Student: The target is an HTH merR-type domain-containing protein from Bacillota: MNIQAVSKKYGVSSDTLRYWERVGVIPPVTRNASGYRDYTPEDENWVHFTQCMRNAGVSIDILIEYTTLMMEGKQTIAARQSLLEEQRDKLQDQIDKLAAARDRLNGKLDGYAERMANLDESKYRKTK

The starting binder is a nanobody: DVQLVESGGGLVQPGGSLRLSCAYSGSISGNFILDWYRQAPGKERELVAGIIVGIGREADSTNYADSVKGRFTISRDSAKNTVYLQMNSLKPEDTAVYYCNAIVDDGFDAKSYWGQGTQVTVSS

Co-folded model of the target and the binder:
Amino acid sequence: MNIQAVSKKYGVSSDTLRYWERVGVIPPVTRNASGYRDYTPEDENWVHFTQCMRNAGVSIDILIEYTTLMMEGKQTIAARQSLLEEQRDKLQDQIDKLAAARDRLNGKLDGYAERMANLDESKYRKTK
Amino acid sequence: DVQLVESGGGLVQPGGSLRLSCAYSGSISGNFILDWYRQAPGKERELVAGIIVGIGREADSTNYADSVKGRFTISRDSAKNTVYLQMNSLKPEDTAVYYCNAIVDDGFDAKSYWGQGTQVTVSS
């Protein structure tokens, strides 16, 4: 799959795809006989993983560290697991905070129209 | 927005030297890449040399196309917001328009900016 097709499929600009490869967020992409990028399914999985992690706010430095460990071989499996677990736990903390905020809004919305229709709002209005 | 202005191109004899400059302006901070590309008539634009800045805690990382390795040197003066390409041992096949390119990471996406180019002609 060429870079334009990968860009369309995953919604990641071609400049961003080249940038991720260049800085080491994703491994070197497979090249065809003419030297153009020819993404394999494995290359596409790296693009998709990276896109998901960047969208969730995972730092580029963390993703570079993960990819570096992956390319060093099987002796780094435990280190990779620890890195991924740390990021999962950070994402879980974010989920918990968002769920708490949603639950607070649900509570505020319960009966809101009736409560606000009966509330004296004059103290919140501008006098000018 | 990032603006790039190349200079230092010209006519030079085979074996000669030139130094290209690219002054960059606008907000460039954090992670970015500064590249030199070239395009000869009837050919595709190709990467010549590049500098990766701000990624991790390492010093600036440089890379070169095989065709220029050992002859060209890329460098950066951060105080002057300028990237240089020192081109030595020039050959007729180095004749091209040379473009400065910046790739700037805005935290999620990378955006590419191009200069207008400077002509380098290697001829007797």

Where is the site?

Tutor: It covers the target's helical residues Asp15, Thr16, Arg18, Tyr19, Trp20, Arg22, Val23, Arg54, Asn55, Ile60, Asp61 and Ile64, plus Ser13 and Tyr36 in loops. Numbering is sequential along each chain, not by an antibody scheme. Every structure and every effect on binding here is computed, not measured.

Student: The first round is N31R/I33V, in the binder's CDR1. The start has no reliable pose, so the old contacts are unknown. Would binding change?

Tutor: Yes, it is predicted to weaken. The pose is still uncertain, so contacts cannot explain why. The start remains the running best.

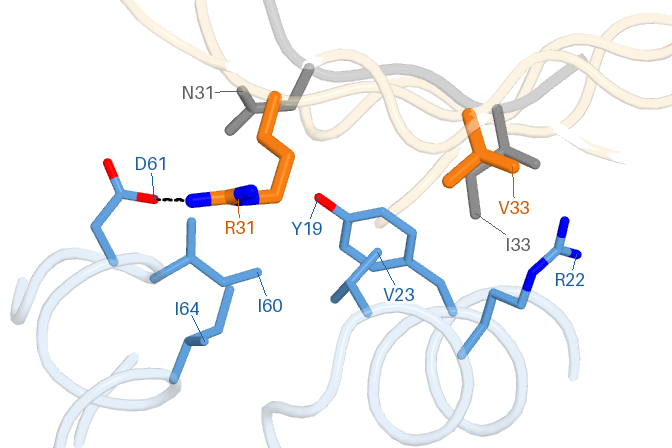
N31R/I33V near target Tyr19, Arg22, Val23 and Asp61, with old side chains gray, new ones orange and target residues blue. Dashes in these pictures mark polar contacts in a single prediction; the description keeps to bonds found in a majority of the models.

Student: Next is I52V/I103L/F108T, one substitution in CDR2 and two in CDR3, again with unknown old contacts. Does it retain, exceed or fall short of the running best's binding?

Tutor: It exceeds it in the prediction and becomes the running best. A credible pose appears: binder Val52 rests on target Val23, Leu103 lies against target Asp15 and Tyr19, and Thr108 grazes target Thr16, Trp20, Arg54 and Asn55. These shapes may fit better, but no single substitution can take the credit.

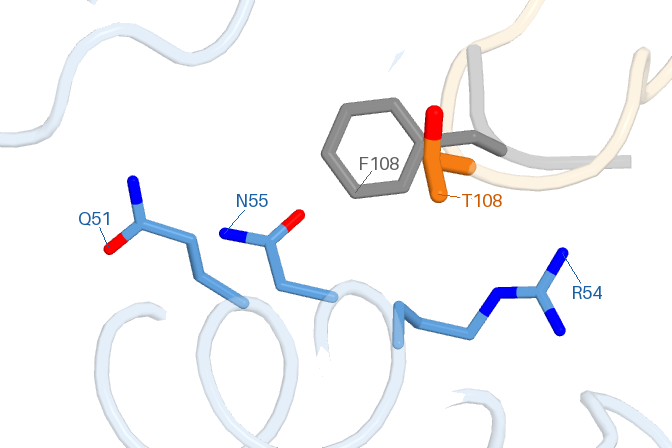
F108T with target Gln51, Arg54 and Asn55.

Student: Binder Asn31 now hydrogen-bonds to target Asp61 and makes a backbone hydrogen bond with target Tyr19. Does N31R alone make the binder stickier?

Tutor: Yes, it is predicted to be stickier, and is carried forward. Arg31 keeps the backbone bond, forms a salt bridge with Asp61 and lies against target Val23 and Ile64. Arginine probably suits an acid beside a hydrophobic patch, having a charged tip on a long, nonpolar stem.

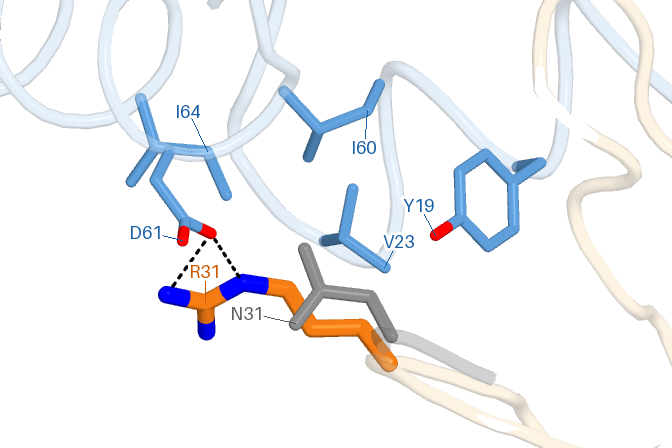
N31R with target Tyr19, Val23, Asp61 and Ile64.

Student: Binder Asp105, in CDR3, sits against target Tyr19 and forms a salt bridge with target Arg54. Is D105E favourable or unfavourable?

Tutor: Favourable, as modelled, so it joins the running best. Glu105 keeps the bridge, though not the Tyr19 packing. Binder Thr108 settles against Arg54, while binder Ala110 leaves target Thr16. The extra methylene may let the loop sit more comfortably while the charges stay paired.

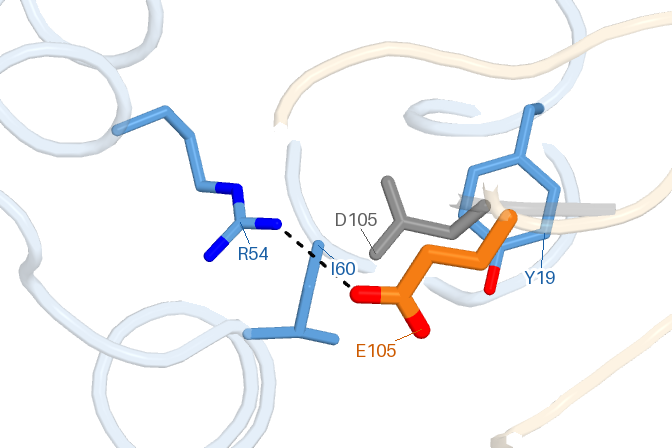
D105E with target Tyr19, Arg54 and Ile60.

Student: Binder Ile55, in CDR2, brushes target Asp61, and Glu105 pairs with target Arg54. Is I55D/E105R an improvement?

Tutor: No, a predicted step backward. Asp55 puts negative charge beside Asp61, and Arg105 gives up the bridge, only skimming target Tyr19 and Ile60. Either charge mismatch could be responsible.

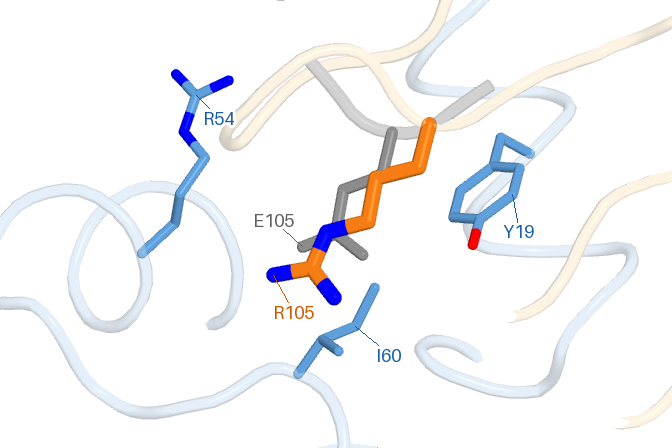
E105R with target Tyr19, Arg54 and Ile60.

Student: Binder Gly56, in CDR2, has no lasting target contact. Would G56R change binding?

Tutor: No, predicted binding is essentially unchanged, and the running best stands. Arg56 does form a salt bridge with target Asp61. That acid already has binder Arg31 as a partner, so a second may add little.

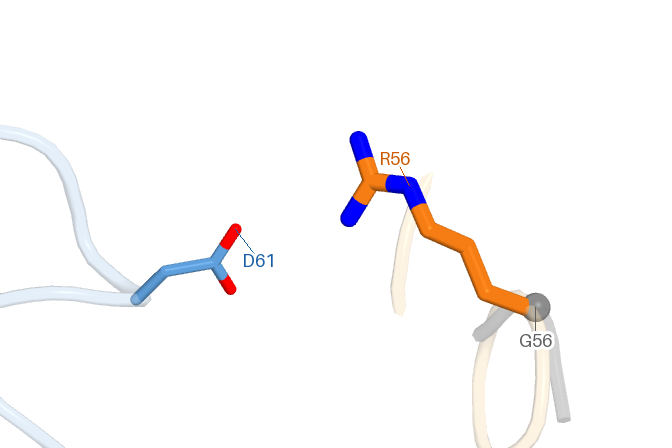
G56R with target Asp61.

Student: Binder Asp35, in CDR1, forms a salt bridge with target Arg22, and Asp109, in CDR3, lightly touches target Thr16. Does D35W/D109T match the running best?

Tutor: It falls far short in the prediction, and the pose becomes unreliable. Replacing a small, paired acid with a bulky, neutral ring is a plausible cause, though two things change at once.

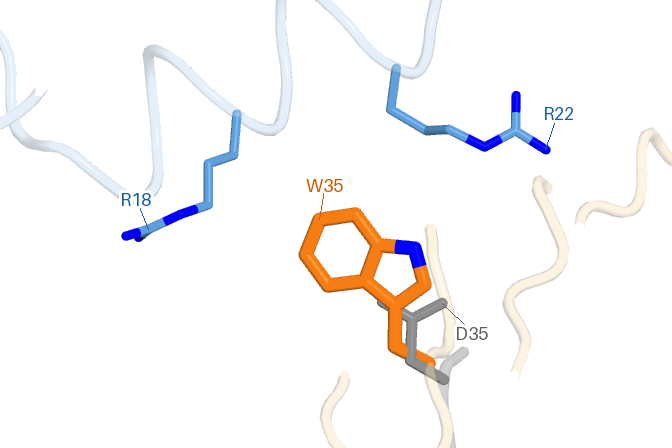
D35W with target Arg18 and Arg22.

Student: D35N changes only that partner of target Arg22. Is the binder stickier?

Tutor: No, it is expected to be less sticky. Asn35 holds no steady contact with the target. Asparagine is nearly the same size as aspartate, which points to the negative charge as what matters.

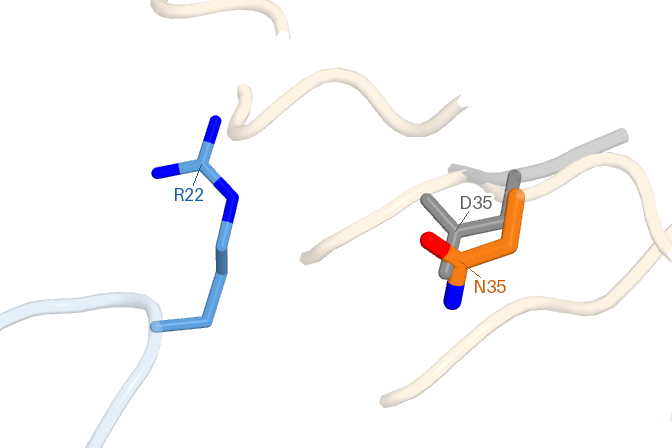
D35N with target Arg22.

Student: Binder Ile33 nestles against target Tyr19, Arg22 and Val23, and Leu103 against target Asp15, Arg18 and Tyr19. Is I33Y/L103V favourable?

Tutor: It is computed to be strongly unfavourable. Tyr33 loses Val23, and Val103 keeps only Tyr19. Binder Val52 gains contact with Arg22, but binder Ser112 loses its backbone hydrogen bond with Asp15. A larger ring and a shorter branch probably disturb the fit around Tyr19, in unknown shares.

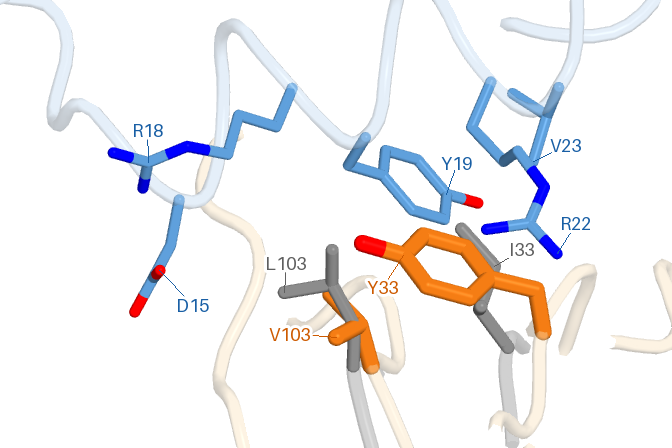
I33Y/L103V with target Asp15, Arg18, Tyr19, Arg22 and Val23.

Student: Binder Phe32, in CDR1, only grazes target Tyr19. Is F32H an improvement?

Tutor: No, it is predicted to be roughly equal, and is not kept. His32 grazes Tyr19 too, suggesting a peripheral position. Binder Ser112 gains a hydrogen bond to target Asp15 while Glu105 loses its bridge to target Arg54, changes that may offset each other.

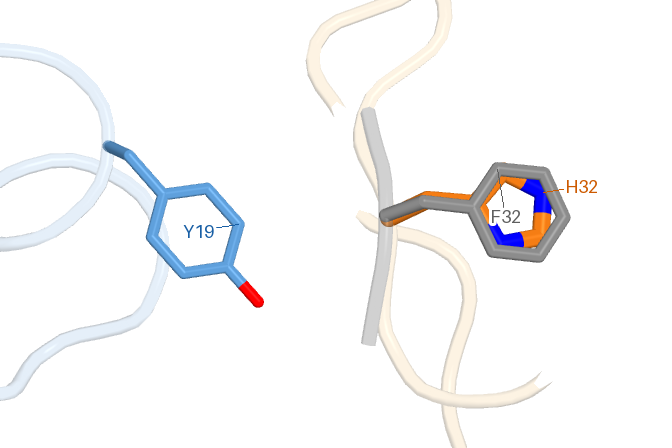
F32H with target Tyr19.

Student: In CDR2, binder Gly50 brushes target Arg22, and Val52 brushes Arg22 and Val23. In CDR3, Ser112 has its backbone bond with target Asp15. Would G50N/V52I/S112K alter binding?

Tutor: Yes, the modelled binding is much weaker. Asn50 and Ile52 make the same faint contacts. Lys112 forms a salt bridge with Asp15 but approaches the positive target Arg18. Binder Leu103 loses Arg18, and framework Asn63 loses a hydrogen bond to Arg22. Repulsion or crowding could outweigh the new bridge.

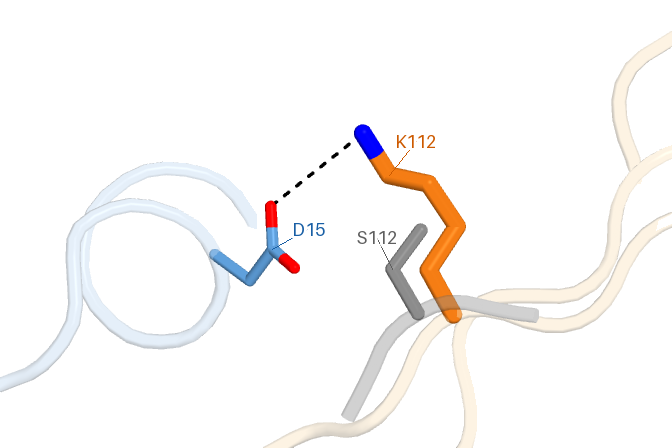
S112K with target Asp15.

Student: In CDR3, Leu103 covers target Asp15, Arg18 and Tyr19, Lys111 skims Asp15, and Ser112 has a backbone bond with it. Does L103V/K111I/S112F retain the running best's binding?

Tutor: It is predicted to fall far short, with no dependable pose. Both variants containing Val103 fare badly, which hints that leucine's reach matters, but neither isolates it.

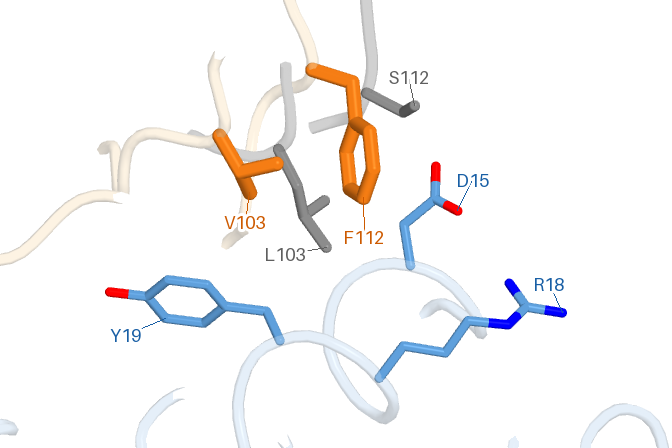
L103V/S112F with target Asp15, Arg18 and Tyr19.

Student: Binder Ile33 and Leu103 both lie against target Tyr19, and Asp35 pairs with target Arg22. Does I33V/D35F/L103M make the binder stickier?

Tutor: No, far less sticky by prediction, and the pose is again uncertain. Losing the acid probably contributes, given D35N, and reshaping both hydrophobic contacts may add to the loss.

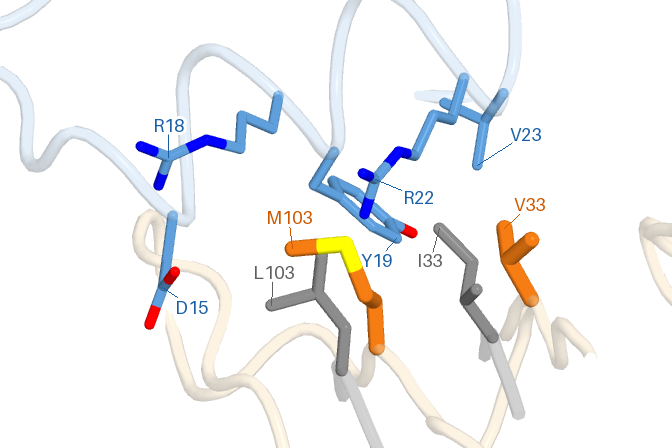
I33V/L103M with target Asp15, Arg18, Tyr19, Arg22 and Val23.

Student: Binder Arg31 has its bridge to target Asp61, its backbone bond with Tyr19 and its packing against Val23 and Ile64. Is R31Q favourable?

Tutor: Unfavourable, as computed. Gln31 keeps the backbone bond but offers Asp61 only a hydrogen bond and loses the packing. Binder Ser112 also loses its backbone bond with target Asp15. Like asparagine, glutamine seems to lack the charge and reach this spot rewards.

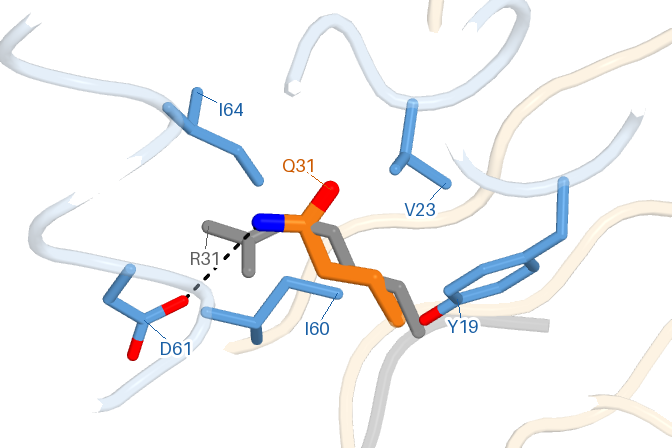
R31Q with target Tyr19, Val23, Asp61 and Ile64.

Student: Binder Asp109 lightly touches target Thr16, and Lys111 lightly touches target Asp15. Is D109T/K111Y an improvement?

Tutor: Yes, a predicted improvement, and it becomes the running best. Thr109 grazes target Ser13 and Thr16, and Tyr111 grazes Asp15. Binder Ala110 returns to Thr16, while Ser112 loses its backbone bond. The gain may come indirectly, from how the loop sits. It also suggests that Thr109 was not the main trouble in D35W/D109T.

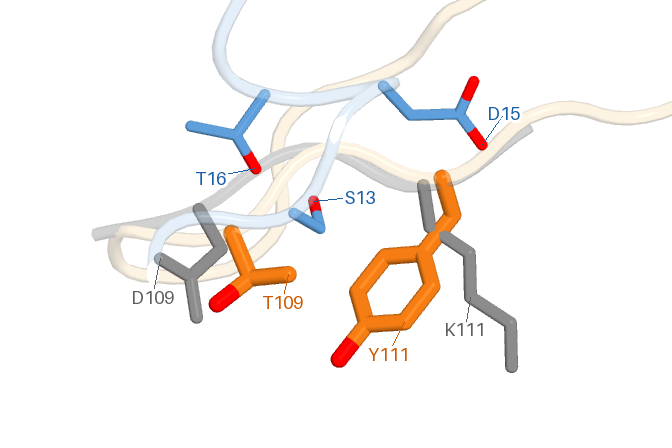
D109T/K111Y with target Ser13, Asp15 and Thr16.

Student: Binder Arg31 contacts target Tyr19, Val23, Asp61 and Ile64, Gly50 brushes target Arg22, and Gly107, in CDR3, has a backbone hydrogen bond with target Arg54. Would R31L/G50S/G107I change binding?

Tutor: Yes, it is expected to be much weaker. Leu31 keeps Tyr19 and Val23 but loses Asp61 and Ile64, while Ile107 keeps its backbone bond. Binder Ser50 and Ser61 now hydrogen-bond to Arg22, and Val52 leans on it, but Asp35 and Asn63 lose their hold there. The new contacts apparently cannot replace two salt bridges, though the blame cannot be divided.

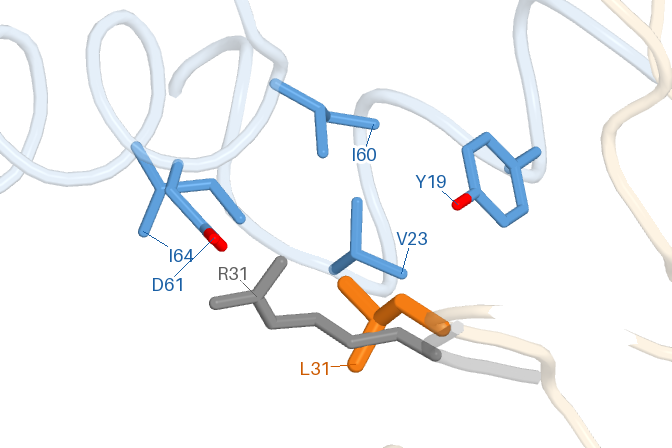
R31L with target Tyr19, Val23, Asp61 and Ile64.

Student: Binder Tyr111 just grazes target Asp15. Does Y111L retain, exceed or fall short of the running best's binding?

Tutor: It falls short in the prediction. Leu111 grazes Asp15 too, and binder Thr109 replaces Ala110 against target Thr16. Tyrosine may help position the loop, since its direct contact does not explain the difference.

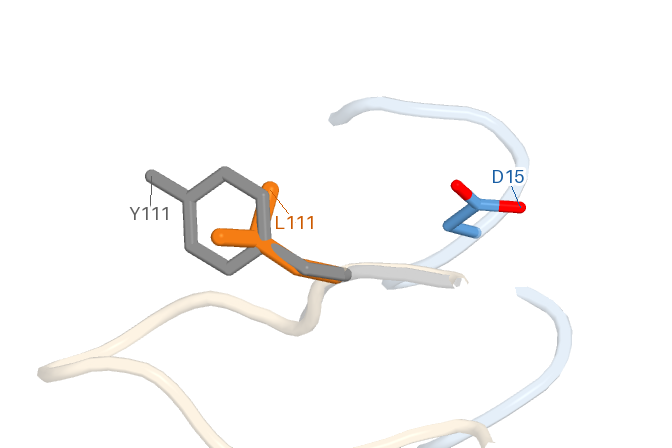
Y111L with target Asp15.

Student: Which design is best overall?

Tutor: The one carrying N31R/I52V/I103L/D105E/F108T/D109T/K111Y. It is predicted to bind far better than the start, with moderate confidence in its interface: DVQLVESGGGLVQPGGSLRLSCAYSGSISGRFILDWYRQAPGKERELVAGIVVGIGREADSTNYADSVKGRFTISRDSAKNTVYLQMNSLKPEDTAVYYCNALVEDGTTAYSYWGQGTQVTVSS

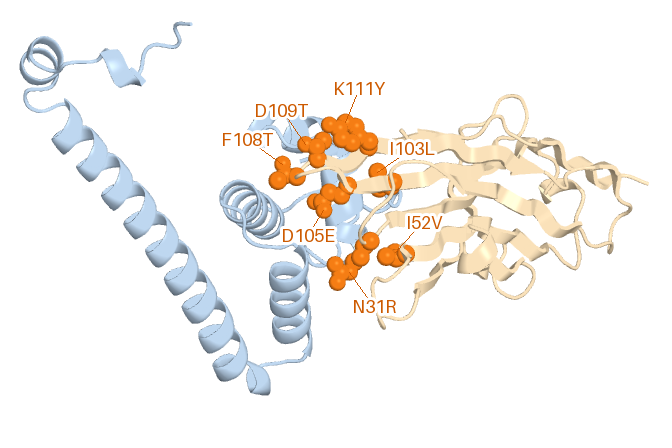
The final complex, with the target pale blue, the binder pale orange and side chains that differ from the start as orange spheres.

Student: What does this target want from a binder?

Tutor: The predictions favour a hydrophobic centre flanked by matched charges. Binder Ile33, Leu103 and Ala110 gather around target Tyr19, and Val52 meets target Val23, though their individual contributions are untested. Binder position 31 prefers arginine, which reaches target Asp61 across Val23 and Ile64. Position 35 needs an acid for target Arg22, supported by binder Asn63. Position 105 does best with glutamate facing target Arg54, alongside binder Gly107 and Thr108. At the edge, the predictions favour Thr109 with Tyr111.

They argue against neutralising positions 31 or 35, and more tentatively against resizing 33 or 103, replacing Gly50, or placing like charges near target Asp61, Arg54 or Arg18. An extra salt bridge or hydrogen bond brings no assured gain, especially when it displaces an established contact.